Nanobody substitutions against a Sphingosinicella nuclear transport factor 2 family protein

This site on a nuclear transport factor 2 family protein from Sphingosinicella poses a mixed chemical problem. Nonpolar side chains lie beside arginines and a stretch rich in glycine and alanine, so a binder must cover greasy surface without stranding nearby polar groups. All structures and outcomes here come from computational prediction, and none is measured.

The target sequence: MSDERDDLQAVERAFWFGDAEHYRACLTPGCLMVFPGMGIVGRKQLIAGIEAGPRWSAVSFQDWRRDDPQEGVAIVAYRATATRAGMDAPYRALCGSVHVRDGGRWRLAFHQQSIEG

The starting nanobody: QVQLVETGGGLVQAGGSLRLSCAASGSTFSIDYMGWFRQAPGKEREFVATIYWSDGSTYYADSVKGRFTISRDNGKNMVYLQMHSLKPEDTAIYYCAAGIKLEYTPFPFFDYWGQGTQVTVSS

Here is the predicted structure of the unmutated complex.
């Protein structure tokens, strides 16, 4: 039996590349995200924003860490390096996410980015 | 500061067409993208379309793809929304919005908003 715990990097990457349909399917109903300069963003604003512009074309993760404080709850933290069309230099951020298990799959409940130069 | 003024709203029959315009004035040189949002009575504001100055790329909500076209007028700080095959569910106040730069955020942030123009589609 495949344990989806081992695929959380893939789950995380799907949100960096994913379109609005992916977000609709895979966010929790109460998902919150926090971004510098944008503040706290809820599900509807997030989906609208994803529709409004380009997605990341490449991302790599470094220093990946995972802790499951209880069954069905996973906290991940990592350093991201990401690019998309029109950028002179890659975007770098320290990131944290909370994933929860719902109906046999992971849904993203919380995500935060802190820009690092 | 930037001011945005929408024009072109009105009443139109289902299946009809309408063209909205948005004029940007003030310190407009920093604007990198403009777009349209809409809000029906009792509903949250929703995304309609964006256009980016740097590469001319456009993005649309699924509900309007193939029916609406966003465009701009070079050198005049004007953005247009051409709407075809209008449906009663397109009835809303349409807002023009503008953002300074899509740099290191996951999605565009819109710093400036117009006051809106009413579009009503009768069945």
């Amino acid at each position: 039996m495949s344990d989806e715990r081992d695929d959380l990097q893939a789950v995380e990457r799907a949100f960096w590349f994913g379109d609005a349909e992916h977000y609709r399917a895979c966010l929790t109903p109460g998902c919150l995200m926090v971004f510098p300069g944008m503040g706290i963003v809820g599900r509807k604003q997030l989906i609208a924003g994803i529709e409004a512009g380009p997605r990341w074309s490449a991302v790599s993760f470094q220093d990946w860490r995972r802790d499951d404080p209880q069954e069905g709850v996973a906290i991940v933290a990592y350093r991201a390096t990401a690019t998309r069309a029109g950028m002179d230099a890659p975007y770098r951020a320290l990131c944290g996410s909370v994933h929860v298990r719902d109906g046999g799959r992971w849904r993203l409940a919380f995500h935060q980015q802190s820009i690092e130069g | 500061q930037v001011q945005l003024v929408e024009t072109g709203g009105g009443l139109v029959q289902a299946g009809g067409s309408l063209r909205l315009s948005c004029a940007a004035s003030g310190s407009t040189f920093s604007i990198d993208y403009m777009g349209w949002f809409r809000q029906a009575p009792g509903k949250e504001r929703e995304f309609v379309a964006t256009i980016y100055w740097s590469d001319g790329s456009t993005y649309y909500a699924d509900s309007v793809k193939g029916r609406f076209t966003i465009s701009r007028d070079n050198g005049k700080n004007m953005v247009y929304l051409q709407m075809h095959s209008l449906k009663p569910e397109d009835t809303a106040i349409y807002y023009c919005a503008a953002g300074i730069k899509l740099e290191y955020t996951p999605f565009p942030f819109f710093d400036y908003w117009g006051q809106g123009t009413q579009v009503t589609v009768s069945s």

Numbering is sequential along each chain, with no antibody scheme applied. Every substitution is in the binder, and each variant is built on and compared with the running best, initially the starting nanobody.

With Tyr52Trp and Phe107Asp, predicted affinity falls sharply. No reliable pose emerges. Tyr52, in CDR2, hydrogen-bonds to the backbone of target Ala52, while Phe107, in CDR3, covers target Phe35, Met38, Val41, Leu46, Gly49 and Ile50. Burying a carboxylate in that nonpolar patch is probably costly, though the tryptophan may contribute.

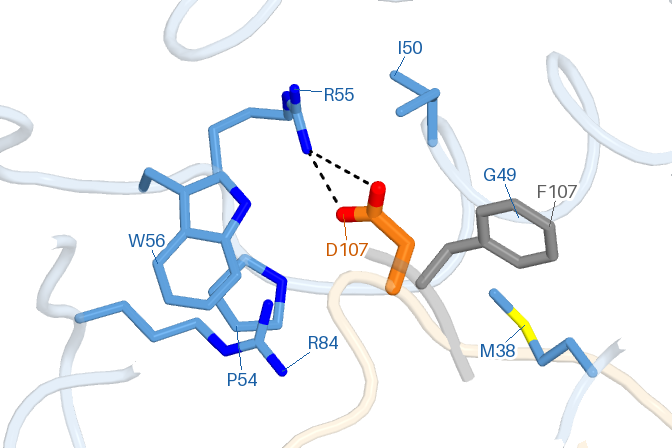
Phe107Asp near target Met38, Gly49 and Ile50, with the old side chain gray, the new one orange and target residues blue. Each close-up shows one of several predicted models, with close polar atoms joined by dashes; a bond that most other predictions lack is treated as absent in the text.

Leu102Glu, Phe107Glu and Phe110Leu, all in CDR3, bring a large predicted loss in complex formation. The model cannot place this variant with confidence. Leu102 rests on target Pro54 and Arg84, and Phe110 only grazes target Ala52. An acid aimed at the nonpolar patch is again a suspect, but is not isolated.

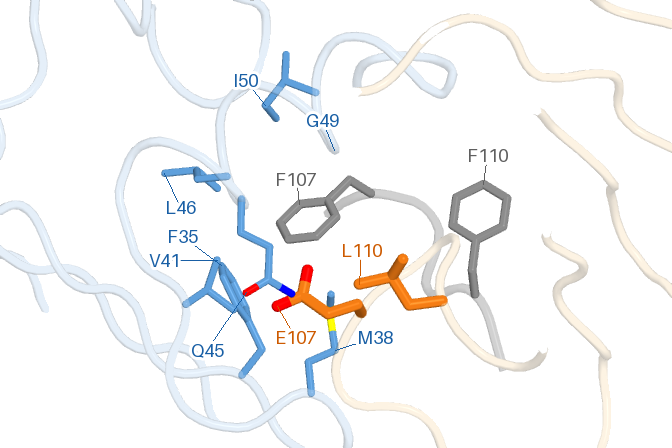
Phe107Glu and Phe110Leu laid onto the earlier design's pose, with target Phe35, Met38 and Ile50.

Adding Tyr59Glu, Glu103Phe and Phe107Met is expected to make binding much weaker. The pose is uncertain. Methionine keeps position 107 nonpolar and Glu103 has little contact to lose, so suspicion also falls on removing the CDR2 Tyr59 ring from target Ala52, Gly53 and Pro54.

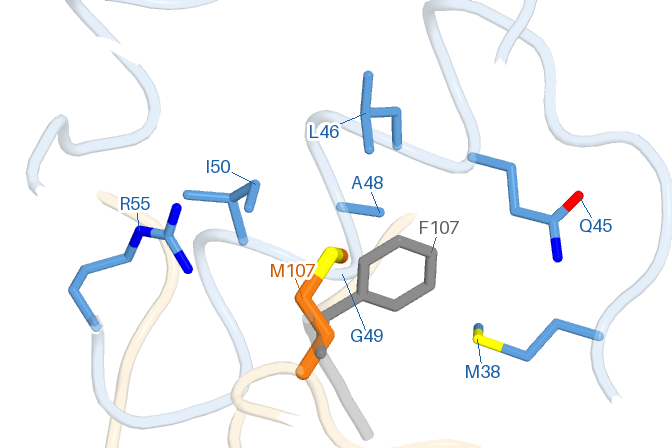
Phe107Met laid onto the earlier design's pose, with target Met38, Leu46 and Ile50.

Given Glu103Met, Tyr104Asp and Phe107Gln, the model expects diminished binding. It finds no dependable pose. Tyr104 lies against target Met87 and Tyr91, so two packed CDR3 rings give way to polar groups, and either change could be responsible.

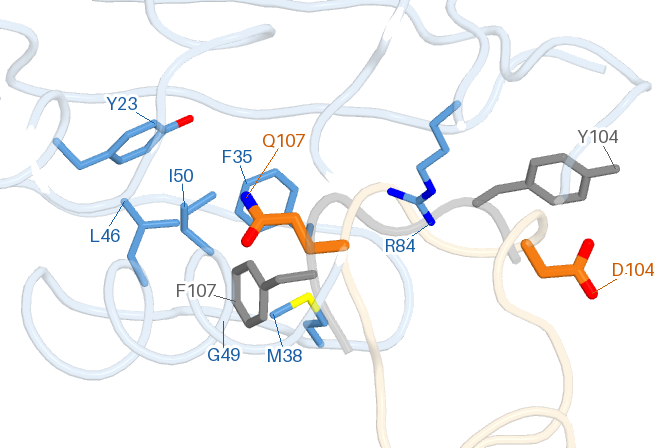
Phe107Gln and Tyr104Asp, with target Phe35, Met38 and Arg84.

With Leu102Ile, predicted affinity stays about the same. Isoleucine leaves target Pro54 and only brushes target Arg84, which suggests that the leucine's packing contributes little. Leu102 stays.

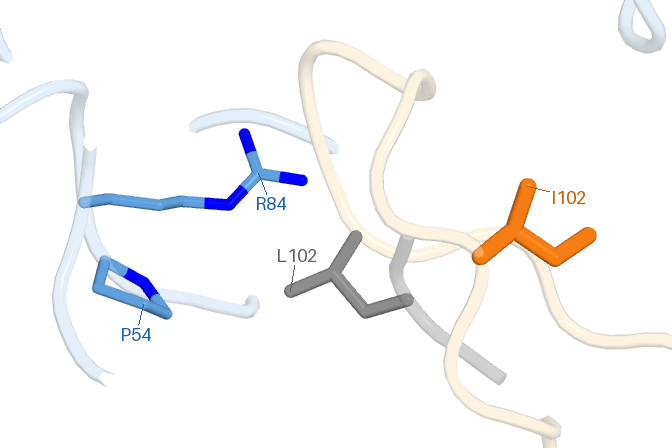
Leu102Ile beside target Pro54 and Arg84.

Thr105Trp with Pro106Gln makes essentially no predicted difference to complex formation. Trp105 keeps the threonine's contacts with target Met38 and Arg84 and adds Gly37. Gln106 gives up the proline's contact with target Met38 but hydrogen-bonds to target Trp56 and Gln113. This stretch of CDR3 appears to accept polar groups, though neither substitution is kept.

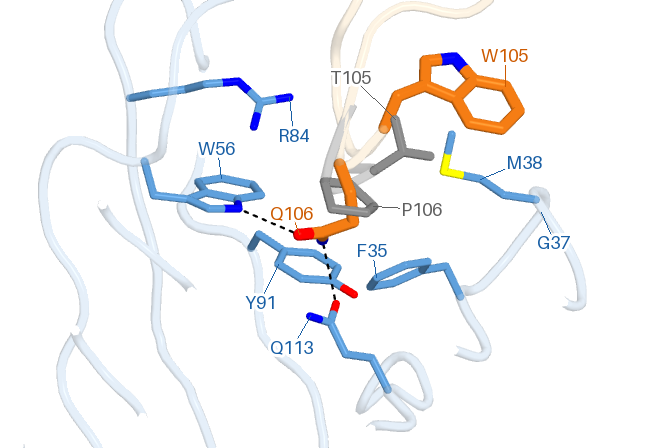
Pro106Gln and Thr105Trp among target Gly37, Trp56 and Gln113.

Adding Thr50Lys and Phe107Ile greatly weakens predicted binding. No convincing complex forms in the model. Thr50, in CDR2, touches target Ala52 and hydrogen-bonds to its backbone, and a long, charged lysine may not fit there. This pair cannot separate that effect from the isoleucine's.

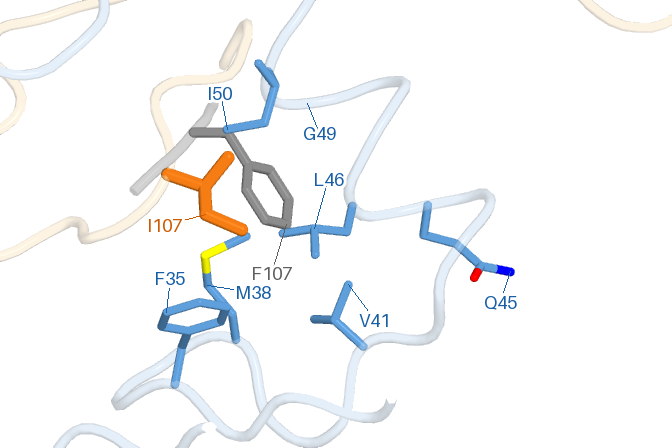
Phe107Ile with target Phe35, Met38, Val41 and Ile50.

Given Phe110Val, the model expects poorer binding. The pose becomes unreliable. Phe110 makes only glancing contact with target Ala52, so its contacts do not explain the loss; the ring may help shape CDR3.

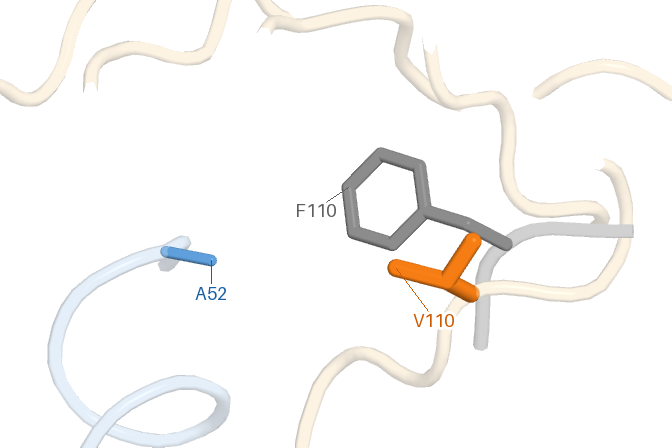
Phe110Val near target Ala52.

With Pro106Asp, predicted affinity increases. Like proline, aspartate packs against target Phe35 and makes a backbone hydrogen bond to Arg55. It adds a salt bridge to target Arg55, hydrogen bonds to Trp56 and Gln113, and a backbone bond to Arg84. A carboxylate met by a positive charge and hydrogen-bond donors plausibly outweighs the packing that positions 105 and 106 lose on target Met38. This variant becomes the running best.

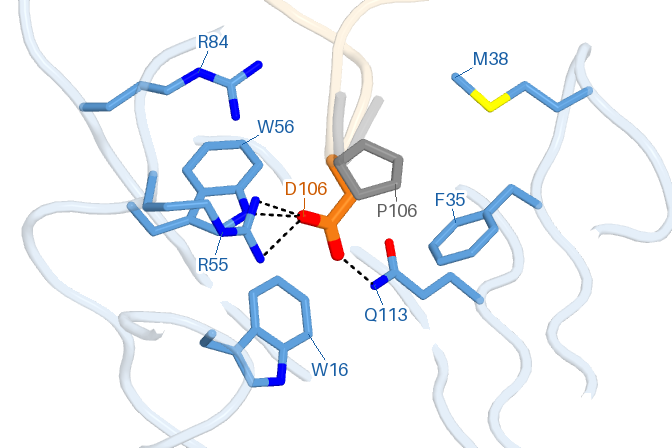
Pro106Asp among target Phe35, Arg55, Trp56 and Gln113.

Glu103Asn, Tyr104Arg and Phe110Tyr bring a predicted loss in complex formation. Asn103 gains packing on target Met87, while Arg104, like the tyrosine in the running best, only skims target Tyr91 and Ile115. Position 110 loosens from target Ala52, and binder Thr50 loses both its packing and its hydrogen bond there, which may account for the decline.

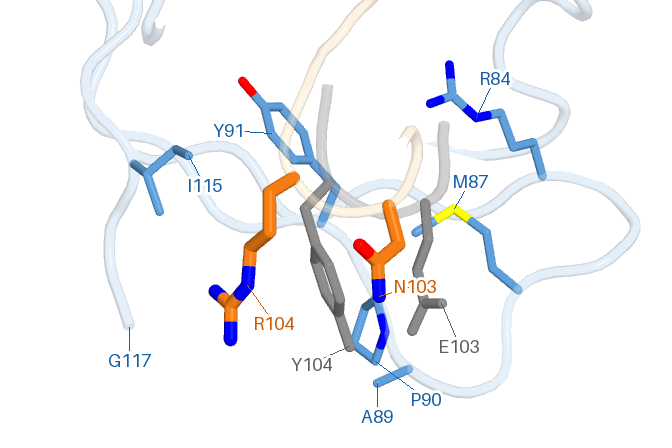
Glu103Asn and Tyr104Arg near target Met87, Tyr91 and Ile115.

Adding Pro108Val is expected to make binding weaker. Valine stays on target Ala52 and, having the backbone NH that proline lacks, can hydrogen-bond to the backbone of target Gly49. However, it leaves target Gly53, and binder Thr50, Tyr52 and Asp106 each lose contact elsewhere. The loop may settle differently without its proline.

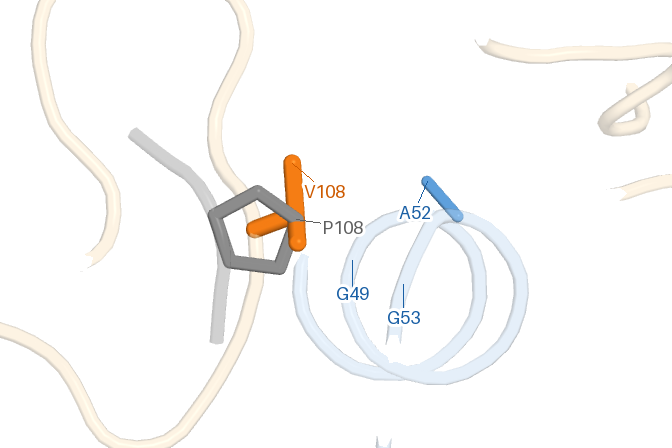
Pro108Val beside target Gly49, Ala52 and Gly53.

Given Tyr52Phe and Phe107Ile, the model expects improved binding. Phe52 still covers target Gly53 and Pro54 but lacks the tyrosine's hydrogen bond. Ile107 holds target Phe35, Met38, Gly49 and Ile50 while releasing Leu46. Binder Thr50 also loses packing on target Ala52, and Asp106 its backbone bond to target Arg55, so the contacts do not explain the gain. Both substitutions enter the running best, with neither separately credited. Isoleucine's acceptability here points to Thr50Lys in the earlier pair, although the background differs.

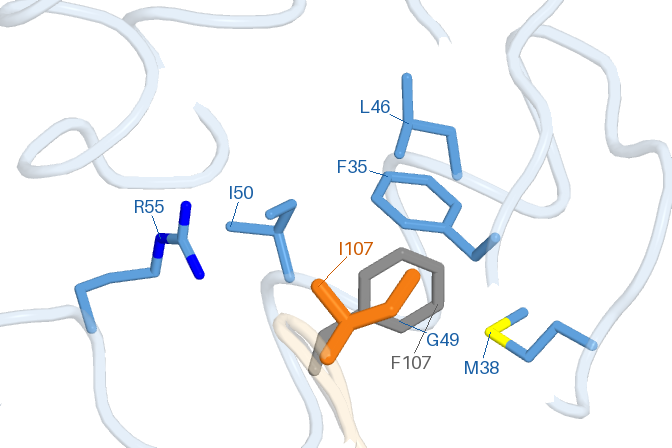
Phe107Ile with target Phe35, Met38, Leu46 and Ile50.

With Thr50Trp and Thr105Ile, predicted affinity drops steeply. There is no trustworthy pose. Thr105 binds target Arg84 through backbone, which isoleucine could also supply, and position 105 has already accommodated tryptophan. Crowding at position 50, against the backbone of target Ala52, seems the likelier cause.

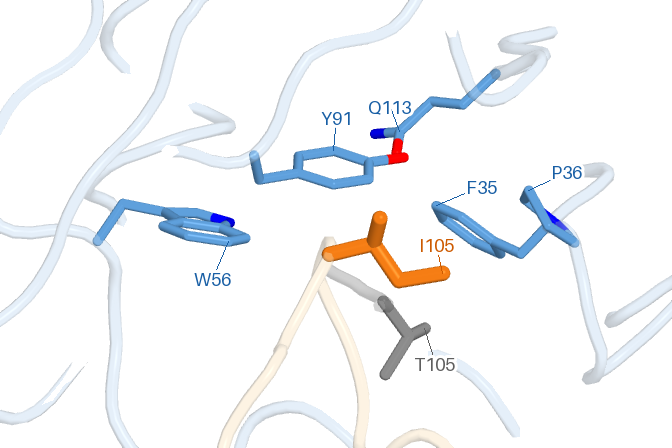
Thr105Ile with target Phe35, Trp56 and Tyr91.

Pro108Thr alone brings a large predicted loss in complex formation. The model no longer docks the binder confidently. Proline sits on target Ala52 and Gly53 and restricts the CDR3 backbone, a restraint that this version of the loop may need.

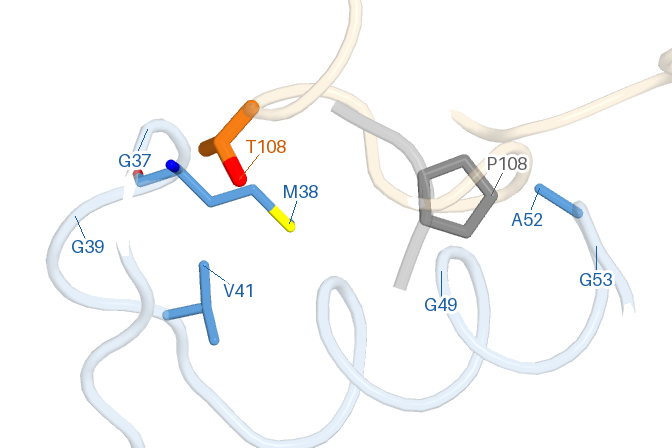
Pro108Thr laid onto the earlier design's pose, with target Gly49, Ala52 and Gly53.

Adding Tyr59Asn makes predicted binding far weaker. The pose is again unresolved. Tyr59 spans target Ala52, Gly53 and Pro54, a shallow surface suited to a flat ring, and a short amide probably cannot cover it. This also fits the earlier loss involving Tyr59Glu.

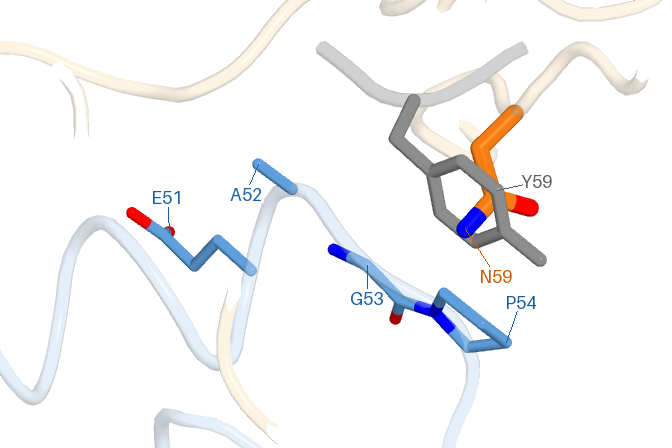
Tyr59Asn beside target Ala52, Gly53 and Pro54.

Given Leu102Pro and Asp106Phe, the model expects diminished binding. Pro102 keeps a backbone bond to target Arg84 but loses the leucine's packing. Phe106 reaches target Trp16 yet forfeits the Arg55 salt bridge and the hydrogen bond to Gln113, while binder Ile107 trades target Phe35 for Leu46. Extra nonpolar contact seems a poor exchange for the carboxylate, though the proline may share responsibility.

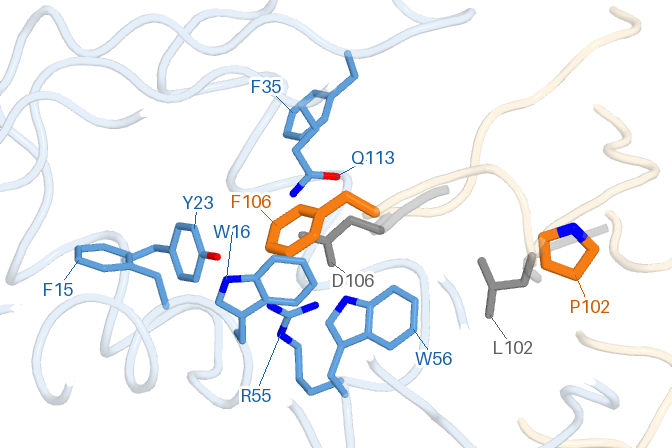
Asp106Phe and Leu102Pro, with target Trp16, Arg55, Trp56 and Gln113.

With Leu102Met and Pro108His, predicted affinity decreases greatly. No firm pose is available. Methionine is a mild replacement for leucine, whereas histidine removes the proline's restraint and brings a bulky ring toward target Ala52 and Gly53, making it the stronger suspect.

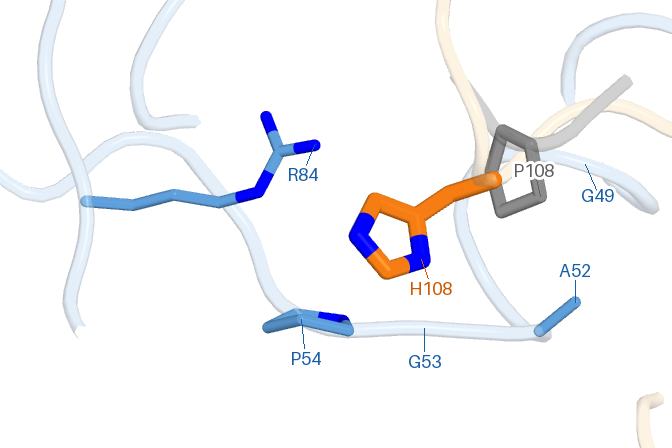
Pro108His near target Gly49, Ala52 and Gly53.

Thr105Gly, Ile107Arg and Phe109Tyr bring a large predicted loss in complex formation. The binder's placement is uncertain. Arginine would put a charge into the nonpolar patch, glycine could loosen CDR3, and tyrosine adds a hydroxyl to a ring lying on target Gly37 and Met38. Their effects cannot be separated.

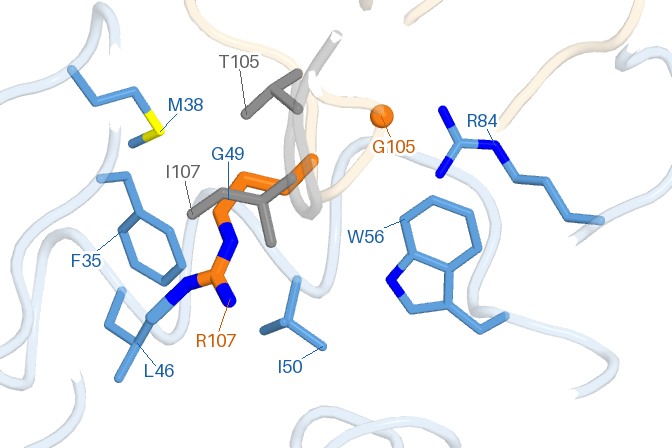
Ile107Arg and Thr105Gly, with target Phe35, Met38, Ile50 and Arg84.

Adding Leu102Arg, Thr105Met and Pro108Thr is expected to make binding tighter. Arg102 leaves target Pro54 and Arg84 to hydrogen-bond with the backbone of target Gly37. Met105 keeps the backbone bond to target Arg84 and adds packing on Met38. Thr108 stays on target Ala52 and hydrogen-bonds to the backbones of Gly49 and Gly53. Elsewhere, binder Tyr104 gains target Tyr91, Ile107 gains target Val41, and binder Asp62 no longer sits near the like-charged target Glu51. Asp106 swaps its backbone bond from target Arg84 to Arg55, and Phe109 leaves target Gly37. Since Pro108Thr alone is strongly unfavorable on the same background, its new neighbors presumably support a loop arrangement that suits it. All three substitutions are kept.

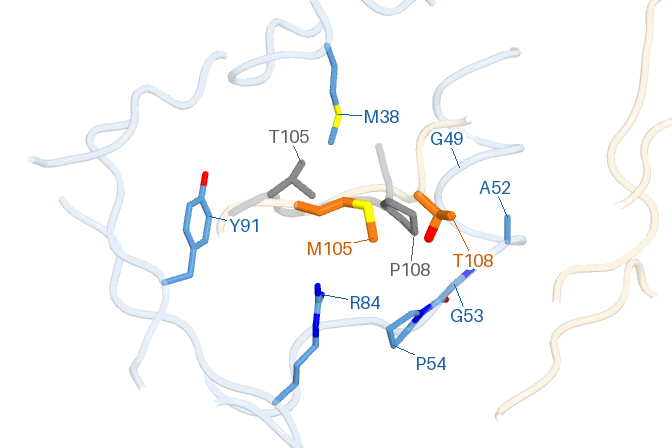
Pro108Thr and Thr105Met among target Met38, Gly49, Gly53 and Arg84.

This variant is the overall best, carrying Tyr52Phe, Leu102Arg, Thr105Met, Pro106Asp, Phe107Ile and Pro108Thr. Its interface is confidently modelled, and its predicted binding is far better than that of the starting nanobody.

The final sequence: QVQLVETGGGLVQAGGSLRLSCAASGSTFSIDYMGWFRQAPGKEREFVATIFWSDGSTYYADSVKGRFTISRDNGKNMVYLQMHSLKPEDTAIYYCAAGIKREYMDITFFDYWGQGTQVTVSS

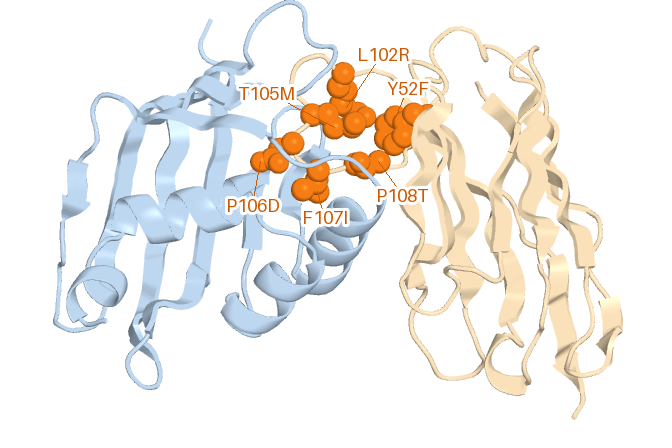
The whole final complex, with the target pale blue, the binder pale orange and side chains that differ from the start as orange spheres.

The predictions favor two different chemistries side by side in CDR3. Binder position 106 does best with aspartate facing target Arg55, Trp56 and Gln113, the only gain isolated to a single substitution. Position 107 suits isoleucine or phenylalanine on the patch around target Phe35, Met38 and Ile50. Every variant with a polar or charged residue there fares worse, though each carries other changes.

Along target Ala52, Gly53 and Pro54, the predictions favor tyrosine at binder position 59, phenylalanine or tyrosine at 52, a small threonine at 50, and phenylalanine retained at 110. Framework Phe47 against the target helix and the salt bridge from binder Glu44 to target Lys44 appear in both the starting and final complexes but are untested. Positions 102 and 105 allow some variety, while 108 favors proline unless threonine arrives with Arg102 and Met105. The changes to avoid are bulk at 50, charge at 107, loss of the ring at 59 or 110, and replacement of Pro108 on its own.